Shaping a nanobody against a DUF4258 protein

The surface in question pairs a helical stretch, rich in acidic side chains, with a neighbouring strand that carries both hydrophobic and basic ones. It belongs to a DUF4258 domain-containing protein from Methyloceanibacter stevinii, and the binder is a 121-residue nanobody. All structures and binding outcomes here are computed, not measured.

Target sequence: MARRTNRRLRKRPVEVTSEVRGHLLAIIEDEHDDRLSRGYVLRSIGLWMNPRGDYTVRYVYRGDGKALDSLTHVIRGRA

Starting nanobody: QVQLVESGGRLVQTGGSLRLSCAASGDLSGIVSMGWFRQAPGKEREFVAAISRGGREKYYADSVAGRFTISRDNAKNTVALQMNSLKPEDTAIYYCAAYARIGSSLVDIYWGQGTQVTVSS

The predicted pose of the binder on its target:
Amino acid sequence: MARRTNRRLRKRPVEVTSEVRGHLLAIIEDEHDDRLSRGYVLRSIGLWMNPRGDYTVRYVYRGDGKALDSLTHVIRGRA
Amino acid sequence: QVQLVESGGRLVQTGGSLRLSCAASGDLSGIVSMGWFRQAPGKEREFVAAISRGGREKYYADSVAGRFTISRDNAKNTVALQMNSLKPEDTAIYYCAAYARIGSSLVDIYWGQGTQVTVSS
Repeated sequence: MARRTNRRLRKRPVEVTSEVRGHLLAIIEDEHDDRLSRGYVLRSIGLWMNPRGDYTVRYVYRGDGKALDSLTHVIRGRA
Repeated sequence: QVQLVESGGRLVQTGGSLRLSCAASGDLSGIVSMGWFRQAPGKEREFVAAISRGGREKYYADSVAGRFTISRDNAKNTVALQMNSLKPEDTAIYYCAAYARIGSSLVDIYWGQGTQVTVSS
């Protein structure tokens, strides 16, 4: 029997609702400003809805000609 | 651990102005930013505005940019939303939100109970 591959939980394109966009904006600025002040450039933002209903956000920055720097947050909402 | 109490919601006419306030209490040491969201009946809750810890960075939804202003008074642990040129589509329950960093990678969102804003045509 064919096993279903759940690639969407890790590679799902961001369908950013207004609420989700708000969470990203409210959190990313502190981390963004710190990285920019040190010469990093934001290269990508990954957003995944985890099976339990929280979100994983991963920011990837590119430094001066070399290694990527990344940070990951898990965002838990409460009603 | 963090309590948020909104106030200021009421009935206003189209074109009017209103100021909402949100008071935060409890353990505020981890708060990195605060914001406002709103939810109209039958619709998804949507982002309205956010402000960074120091008050230097402010962000607005396109639908309210230029009409609403978020501000923060860290001495009083309050955040406010000044709403001008109100439209019927601004009618909603407005919720205050606070974002608390816990450790290096976890962020909790705290919500207030909401305050009703009604804009009549």

Residues are numbered sequentially along each chain, not by an antibody scheme. Every swap is in the binder, and each variant is built on the best design so far, called the baseline. The starting design cannot be placed on the target with confidence.

R101Y replaces an arginine in CDR3, the third binding loop, whose contacts are as yet unknown. Against the target, the variant is predicted to perform on par with the baseline, and the swap is not kept. Tyr101 hydrogen-bonds to the target's Glu31 and rests against it and His73, but these contacts bring no clear advantage.

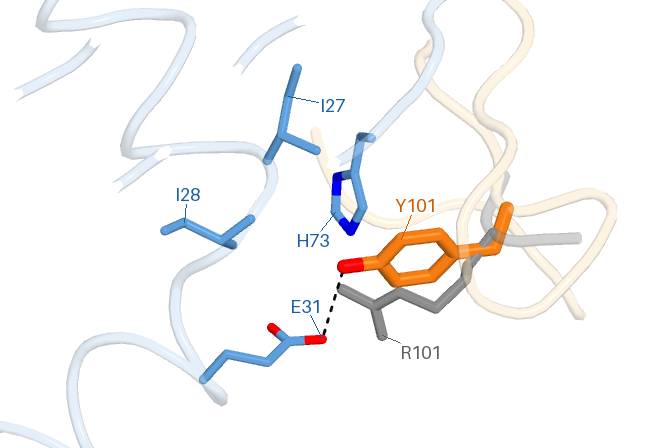
R101Y near the target's Glu31 and His73, with the old side chain gray, the new one orange and target residues blue. Here and below, any dashes link polar atoms that lie close in one sampled model; the text goes by what most predictions agree on, which may be fewer bonds.

G54S+L106V changes CDR2 and CDR3 of the starting design, again with no reliable contacts to go on. This variant is predicted to bind more avidly and becomes the baseline. Ser54 hydrogen-bonds to the target's Glu29 through both backbone and side chain, while Val106 lies against the target's Arg76. Either swap could be helping to settle the nanobody in place.

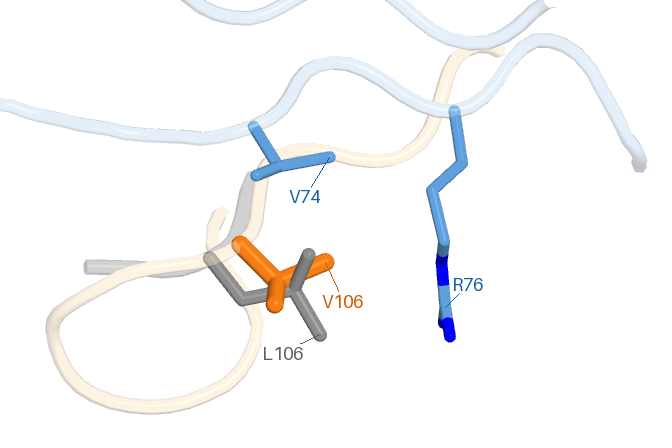
L106V beside the target's Val74 and Arg76.

S54N+R101S alters that serine on Glu29, along with Arg101, which now forms a salt bridge with the target's Glu31. The pair renders the binder far less potent in the prediction and is dropped. The model no longer finds a dependable pose. Serine cannot replace arginine's reach or charge, and asparagine may fit Glu29 poorly, but the two effects cannot be separated.

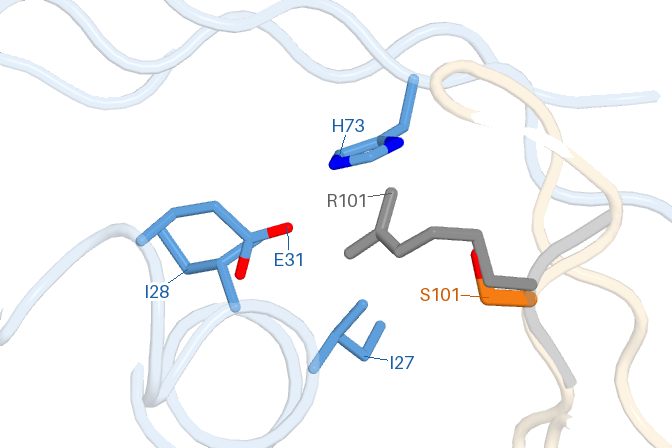
R101S with the target's Ile27, Ile28, Glu31 and His73.

I109W enlarges a CDR3 residue that sits against the target's Ile75 and Gly77 and pairs its backbone with Arg76. If this swap is made, binding is expected to be much poorer, so isoleucine stays. The placement becomes uncertain, perhaps because tryptophan is too bulky to fit where the two backbones meet.

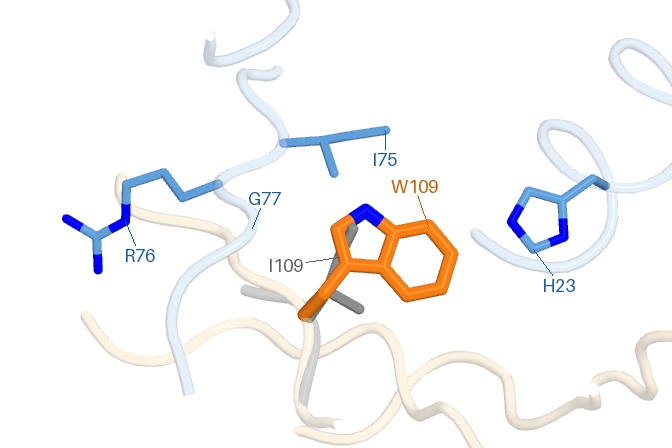
I109W laid onto the earlier design's pose, by the target's His23, Ile75, Arg76 and Gly77.

S33A removes a hydroxyl from a CDR1 residue lying against the target's Ala26 and Ile27. The variant is predicted to outperform the baseline and takes its place. Ala33 touches the same residues. The likely explanation is that a methyl group suits this nonpolar patch better than a hydroxyl, which is costly to bury without a partner.

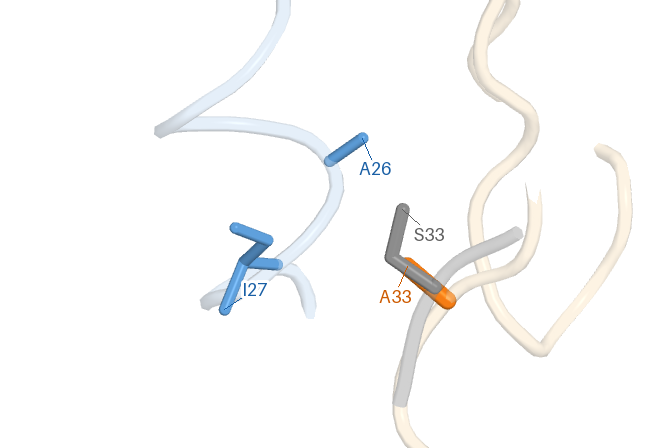
S33A next to the target's Ala26 and Ile27.

Y59M+Y99L replaces two tyrosines. Tyr59 in CDR2 covers the target's Gly22 and Ala26, while Tyr99 in CDR3 hydrogen-bonds to His23 and nestles against it and Ile27. This variant is expected to bind far less avidly and is set aside. No convincing pose remains, which suggests that hydrophobic character alone is not enough at one or both positions.

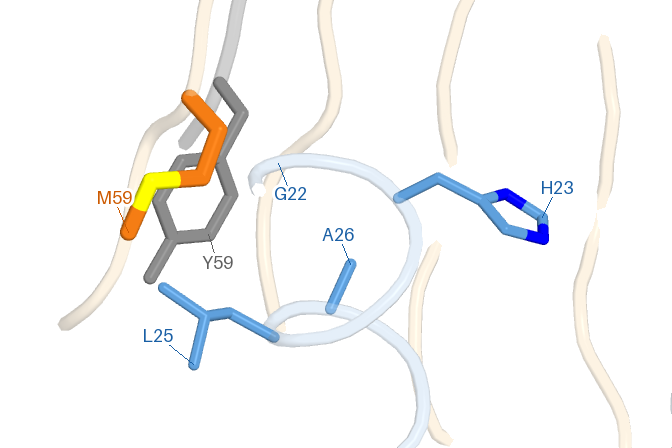
Y59M near the target's Gly22, His23, Leu25 and Ala26.

S105F+V107P changes the part of CDR3 that runs along the target's strand. Ser105 pairs its backbone with Val74, and Val107 pairs with Val74 and Arg76 while its side chain meets Ile27, His73 and Ile75. The swaps are predicted to make the binder far less potent and are discarded. The pose is lost too. Proline has no amide hydrogen to donate and probably breaks the pairing, though phenylalanine's bulk may contribute.

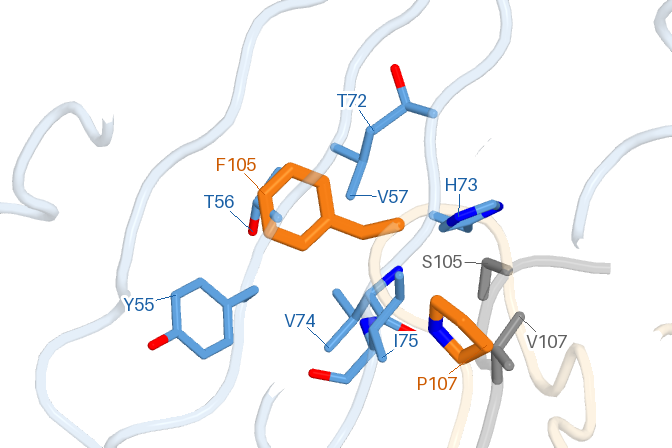
S105F+V107P laid onto the earlier design's pose, near the target's Tyr55 to Val57 and Thr72 to Ile75.

S52K+V107I adds a carbon to that same valine and lengthens Ser52, a CDR2 residue that touches the target's Ala26 and hydrogen-bonds to Glu29. With both made, modelled binding is poorer, and the baseline stands. The nanobody shifts, with Lys52 bonding to the backbone of Ala26 and Ile28. Ile107 keeps its strand pairing but leaves His73 and Ile75, and the binder's Val32 and Ala33 slip off Ile27. The long lysine may be prying the surfaces out of register.

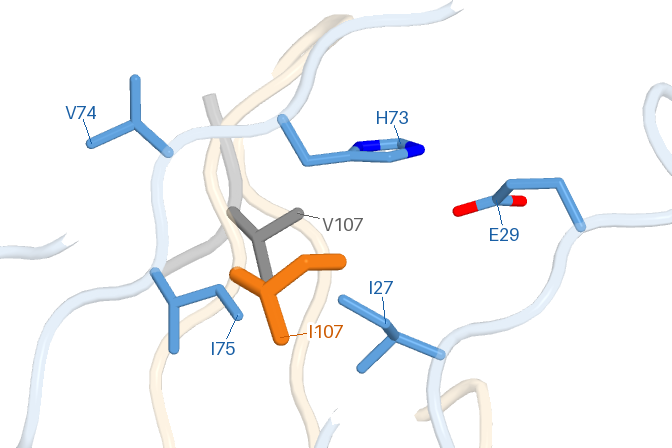
V107I among the target's Ile27, Glu29, His73, Val74 and Ile75.

V107I+I109T combines the same swap at Val107 with a change to Ile109, which leans on the target's Ile75. This variant performs better in the prediction and is the new baseline. Ile107 retains all of valine's contacts, pointing to lysine as the likelier problem in the previous variant. Thr109 pairs its backbone with the target's Arg76 and Arg78 and adds a side-chain hydrogen bond to the backbone of Arg76. Fuller packing, better strand pairing or both could explain the gain.

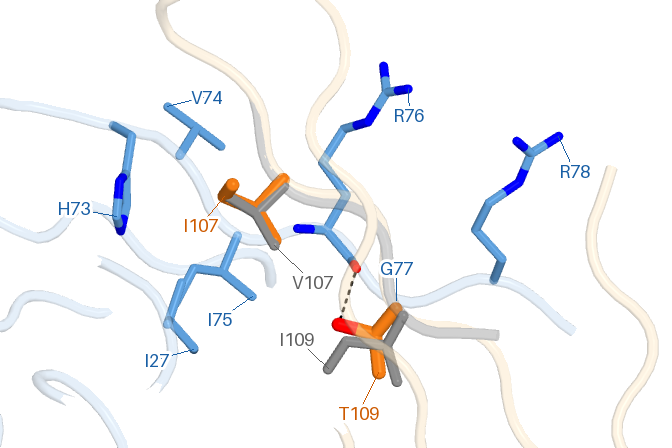
V107I+I109T along the target's strand from His73 to Arg78, with Ile27 nearby.

S105T+D108E modifies Ser105, the backbone partner of the target's Val74, and Asp108, which forms salt bridges with Arg76 and Arg78. The variant is expected to bind about as well as the baseline and is not adopted. Thr105 preserves the pairing. Glu108 concentrates on Arg76, while the binder's residues 108 to 110 let go of Arg78, apparently at little net cost.

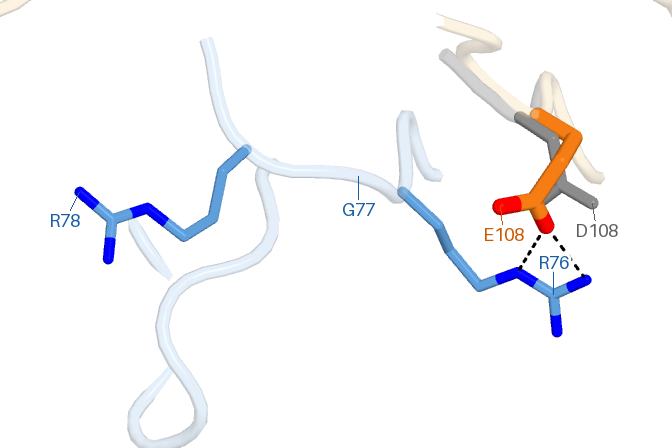
D108E by the target's Arg76, Gly77 and Arg78.

Y59I+Y99V puts branched side chains in place of Tyr59, over the target's Gly22 and Ala26, and Tyr99, which bonds to His23 and now touches both Ile27 and Ile75. This is predicted to leave the binder far less potent, so the tyrosines remain. Ile59 meets Gly22 and His23, but Val99 reaches only Ile27. Losing the ring that links helix to strand is a plausible cause, although Ile59 may share the blame.

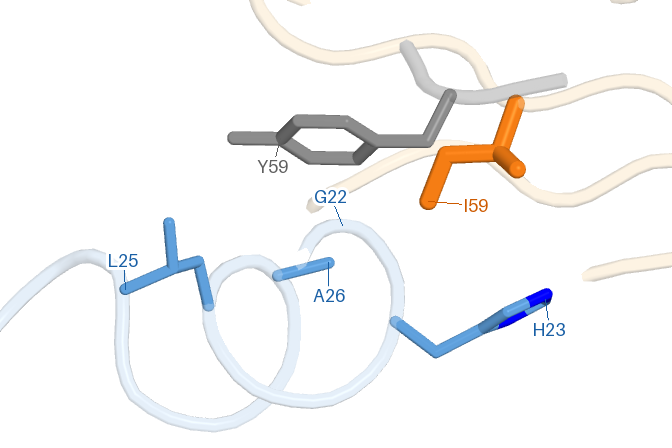
Y59I beside the target's Gly22, His23, Leu25 and Ala26.

R53L+S54R moves a positive charge along CDR2, where Arg53 forms a salt bridge with the target's Asp30 and Ser54 bonds to Glu29. If these swaps are made, binding is expected to be poorer, and neither is kept. Arg54 takes over Asp30, but Leu53 only grazes Glu29, and both the serine's hydroxyl bond and the salt bridge from the binder's Arg56 to Glu29 disappear. The arrangement of the charges seems to matter even when their sum is unchanged.

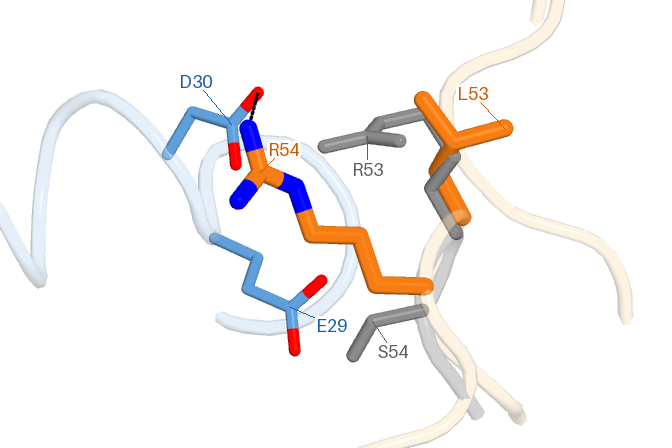
R53L+S54R facing the target's Glu29 and Asp30.

R56K+Y99K replaces Arg56, which bridges from CDR2 to the target's Glu29 and Asp33, and Tyr99, with its contacts to His23, Ile27 and Ile75. The variant is predicted to perform far worse than the baseline and is rejected. Lys56 holds only Asp33. Lys99 still touches Ile27 but turns to the backbone of Arg78, leaving His23 and Ile75. Lysine probably imitates neither arginine's broad charged tip nor tyrosine's flat ring well enough.

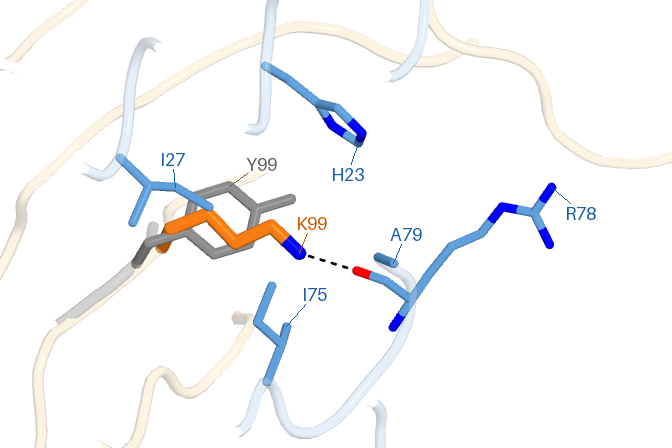
Y99K with the target's His23, Ile27, Ile75, Arg78 and Ala79.

V32L+D108E lengthens Val32, which sits against the target's Ile27 from CDR1, and Asp108, the partner of Arg76 and Arg78. This variant is predicted to bind more avidly and becomes the baseline. Glu108 again favors Arg76, and Leu32 hardly reaches Ile27. Elsewhere, the binder's Arg53 gains a backbone hydrogen bond to Glu29 and Thr109 settles against Gly77. Since D108E made no clear difference alongside S105T, leucine may be helping indirectly, but its own contacts do not explain the result.

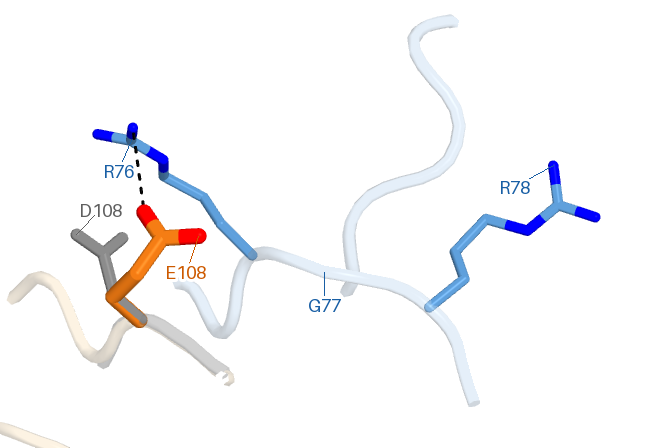
D108E, here made together with V32L, near the target's Arg76, Gly77 and Arg78.

S54K+Y99R places positive charges at Ser54, on the target's Glu29, and at Tyr99, between His23, Ile27 and Ile75. The pair renders the binder less potent in the prediction and is not carried forward. Lys54 keeps the backbone bond to Glu29 and adds a salt bridge to Asp30. Arg99, like lysine before it, abandons His23 and Ile75 for the backbone of Arg78. The added salt bridge seems insufficient to offset what the serine and tyrosine provided.

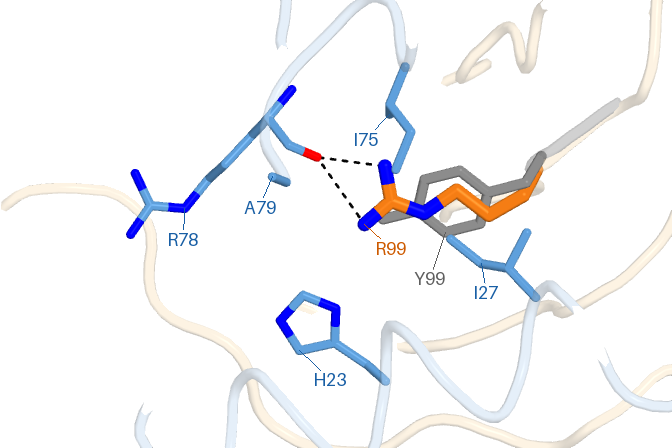
Y99R among the target's His23, Ile27, Ile75, Arg78 and Ala79.

Y59Q+G103S changes Tyr59, over the target's Gly22 and Ala26, and Gly103, a CDR3 residue with no lasting target contact. With these swaps, computed binding is better, and both enter the baseline. Gln59 lies along Glu19, Gly22 and His23, while the binder's Phe47 gains contact with Glu19 and its Ala50 with His23. Glutamine may let the helix sit more snugly. Ser103 stays off the target, though it could steady the loop.

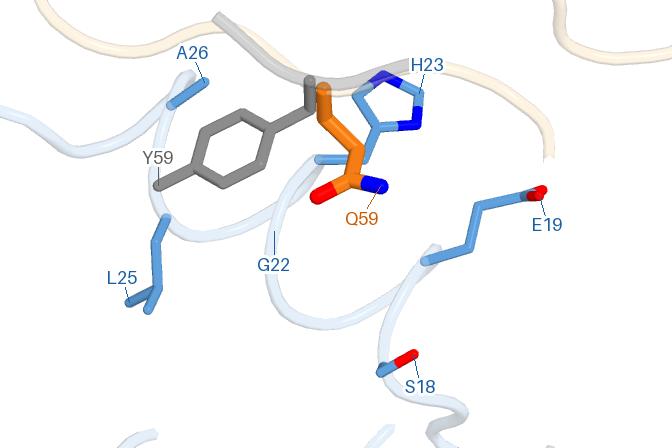
Y59Q along the target's Ser18, Glu19, Gly22, His23, Leu25 and Ala26.

R56K+Y99F shortens the arginine that bridges the target's Glu29 and Asp33 and removes the hydroxyl through which Tyr99 bonds to His23. The variant is predicted to perform far worse, leaving the baseline unchanged. Lys56 makes no salt bridge, Phe99 keeps only Ile27, and the binder's Phe37 and Ala50 also lose His23. The hydroxyl may help organize this area, but R56K prevents a clean attribution.

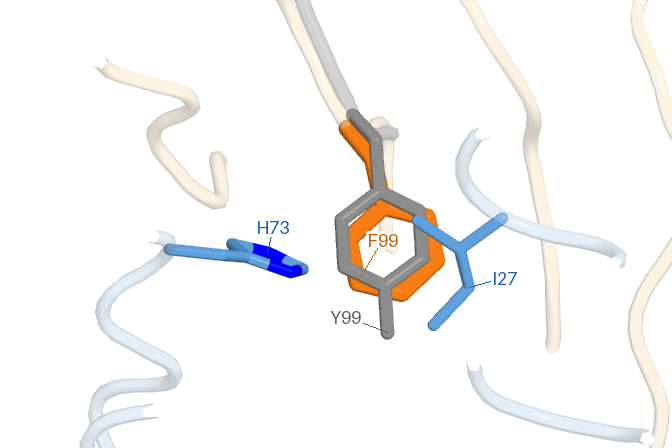
Y99F near the target's Ile27 and His73, with the old binder laid onto the new pose.

Q59R puts a longer, charged side chain where glutamine meets the target's Glu19, Gly22 and His23. This variant is expected to bind far less avidly, so glutamine stays. Arg59 ends up against Leu25 and the whole nanobody shifts, pulling its Phe47 off Glu19 and His23 and its Ala33 off Ile27. Despite the nearby acid, arginine appears to fit this spot poorly.

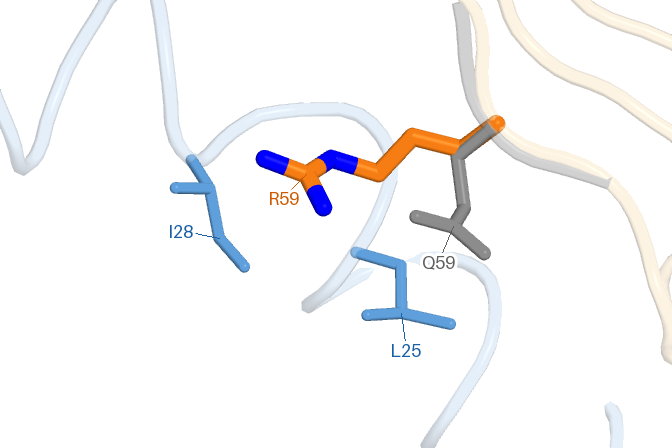
Q59R by the target's Leu25 and Ile28, with the old binder laid onto the new pose.

The best design overall carries V32L+S33A+G54S+Y59Q+G103S+L106V+V107I+D108E+I109T. It is predicted to bind far better than the starting nanobody, and its interface is modelled with confidence.

Final nanobody: QVQLVESGGRLVQTGGSLRLSCAASGDLSGILAMGWFRQAPGKEREFVAAISRSGREKQYADSVAGRFTISRDNAKNTVALQMNSLKPEDTAIYYCAAYARISSSVIETYWGQGTQVTVSS

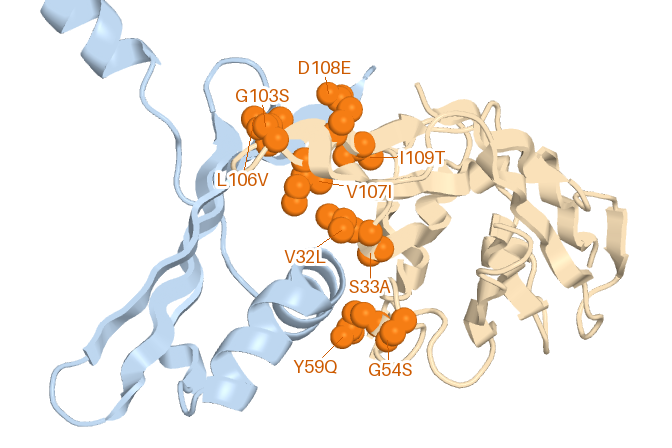
The final complex, with the target pale blue, the binder pale orange and side chains that differ from the start as orange spheres.

Along the target's strand, the predictions favor a CDR3 that pairs backbone to backbone with Val74 and Arg76 through binder positions 105, 107 and 109. That goes with a small residue at 105, a branched hydrophobic one at 107, an acid at 108 facing Arg76, and a compact residue such as threonine at 109. Tryptophan at 109, and proline at 107 combined with phenylalanine at 105, are best avoided.

Over the nonpolar part of the helix, they favor alanine at 33 against Ala26 and Ile27, glutamine rather than arginine at 59, and tyrosine at 99 reaching His23, Ile27 and Ile75. Every variant lacking that tyrosine is predicted to bind worse, although each also carries another swap. The framework's Phe37 and Phe47 complete the cover around His23.

At the acidic end, the predictions favor the binder's Ser52 and Ser54 hydrogen-bonding to Glu29, with Arg53 on Asp30, Arg56 on Glu29 and Asp33, and Arg101 on Glu31. No variant that lengthens either serine improves predicted binding, even when it adds a positive charge, so the modelled preference is for short hydrogen-bond donors close in and arginines reaching from around them.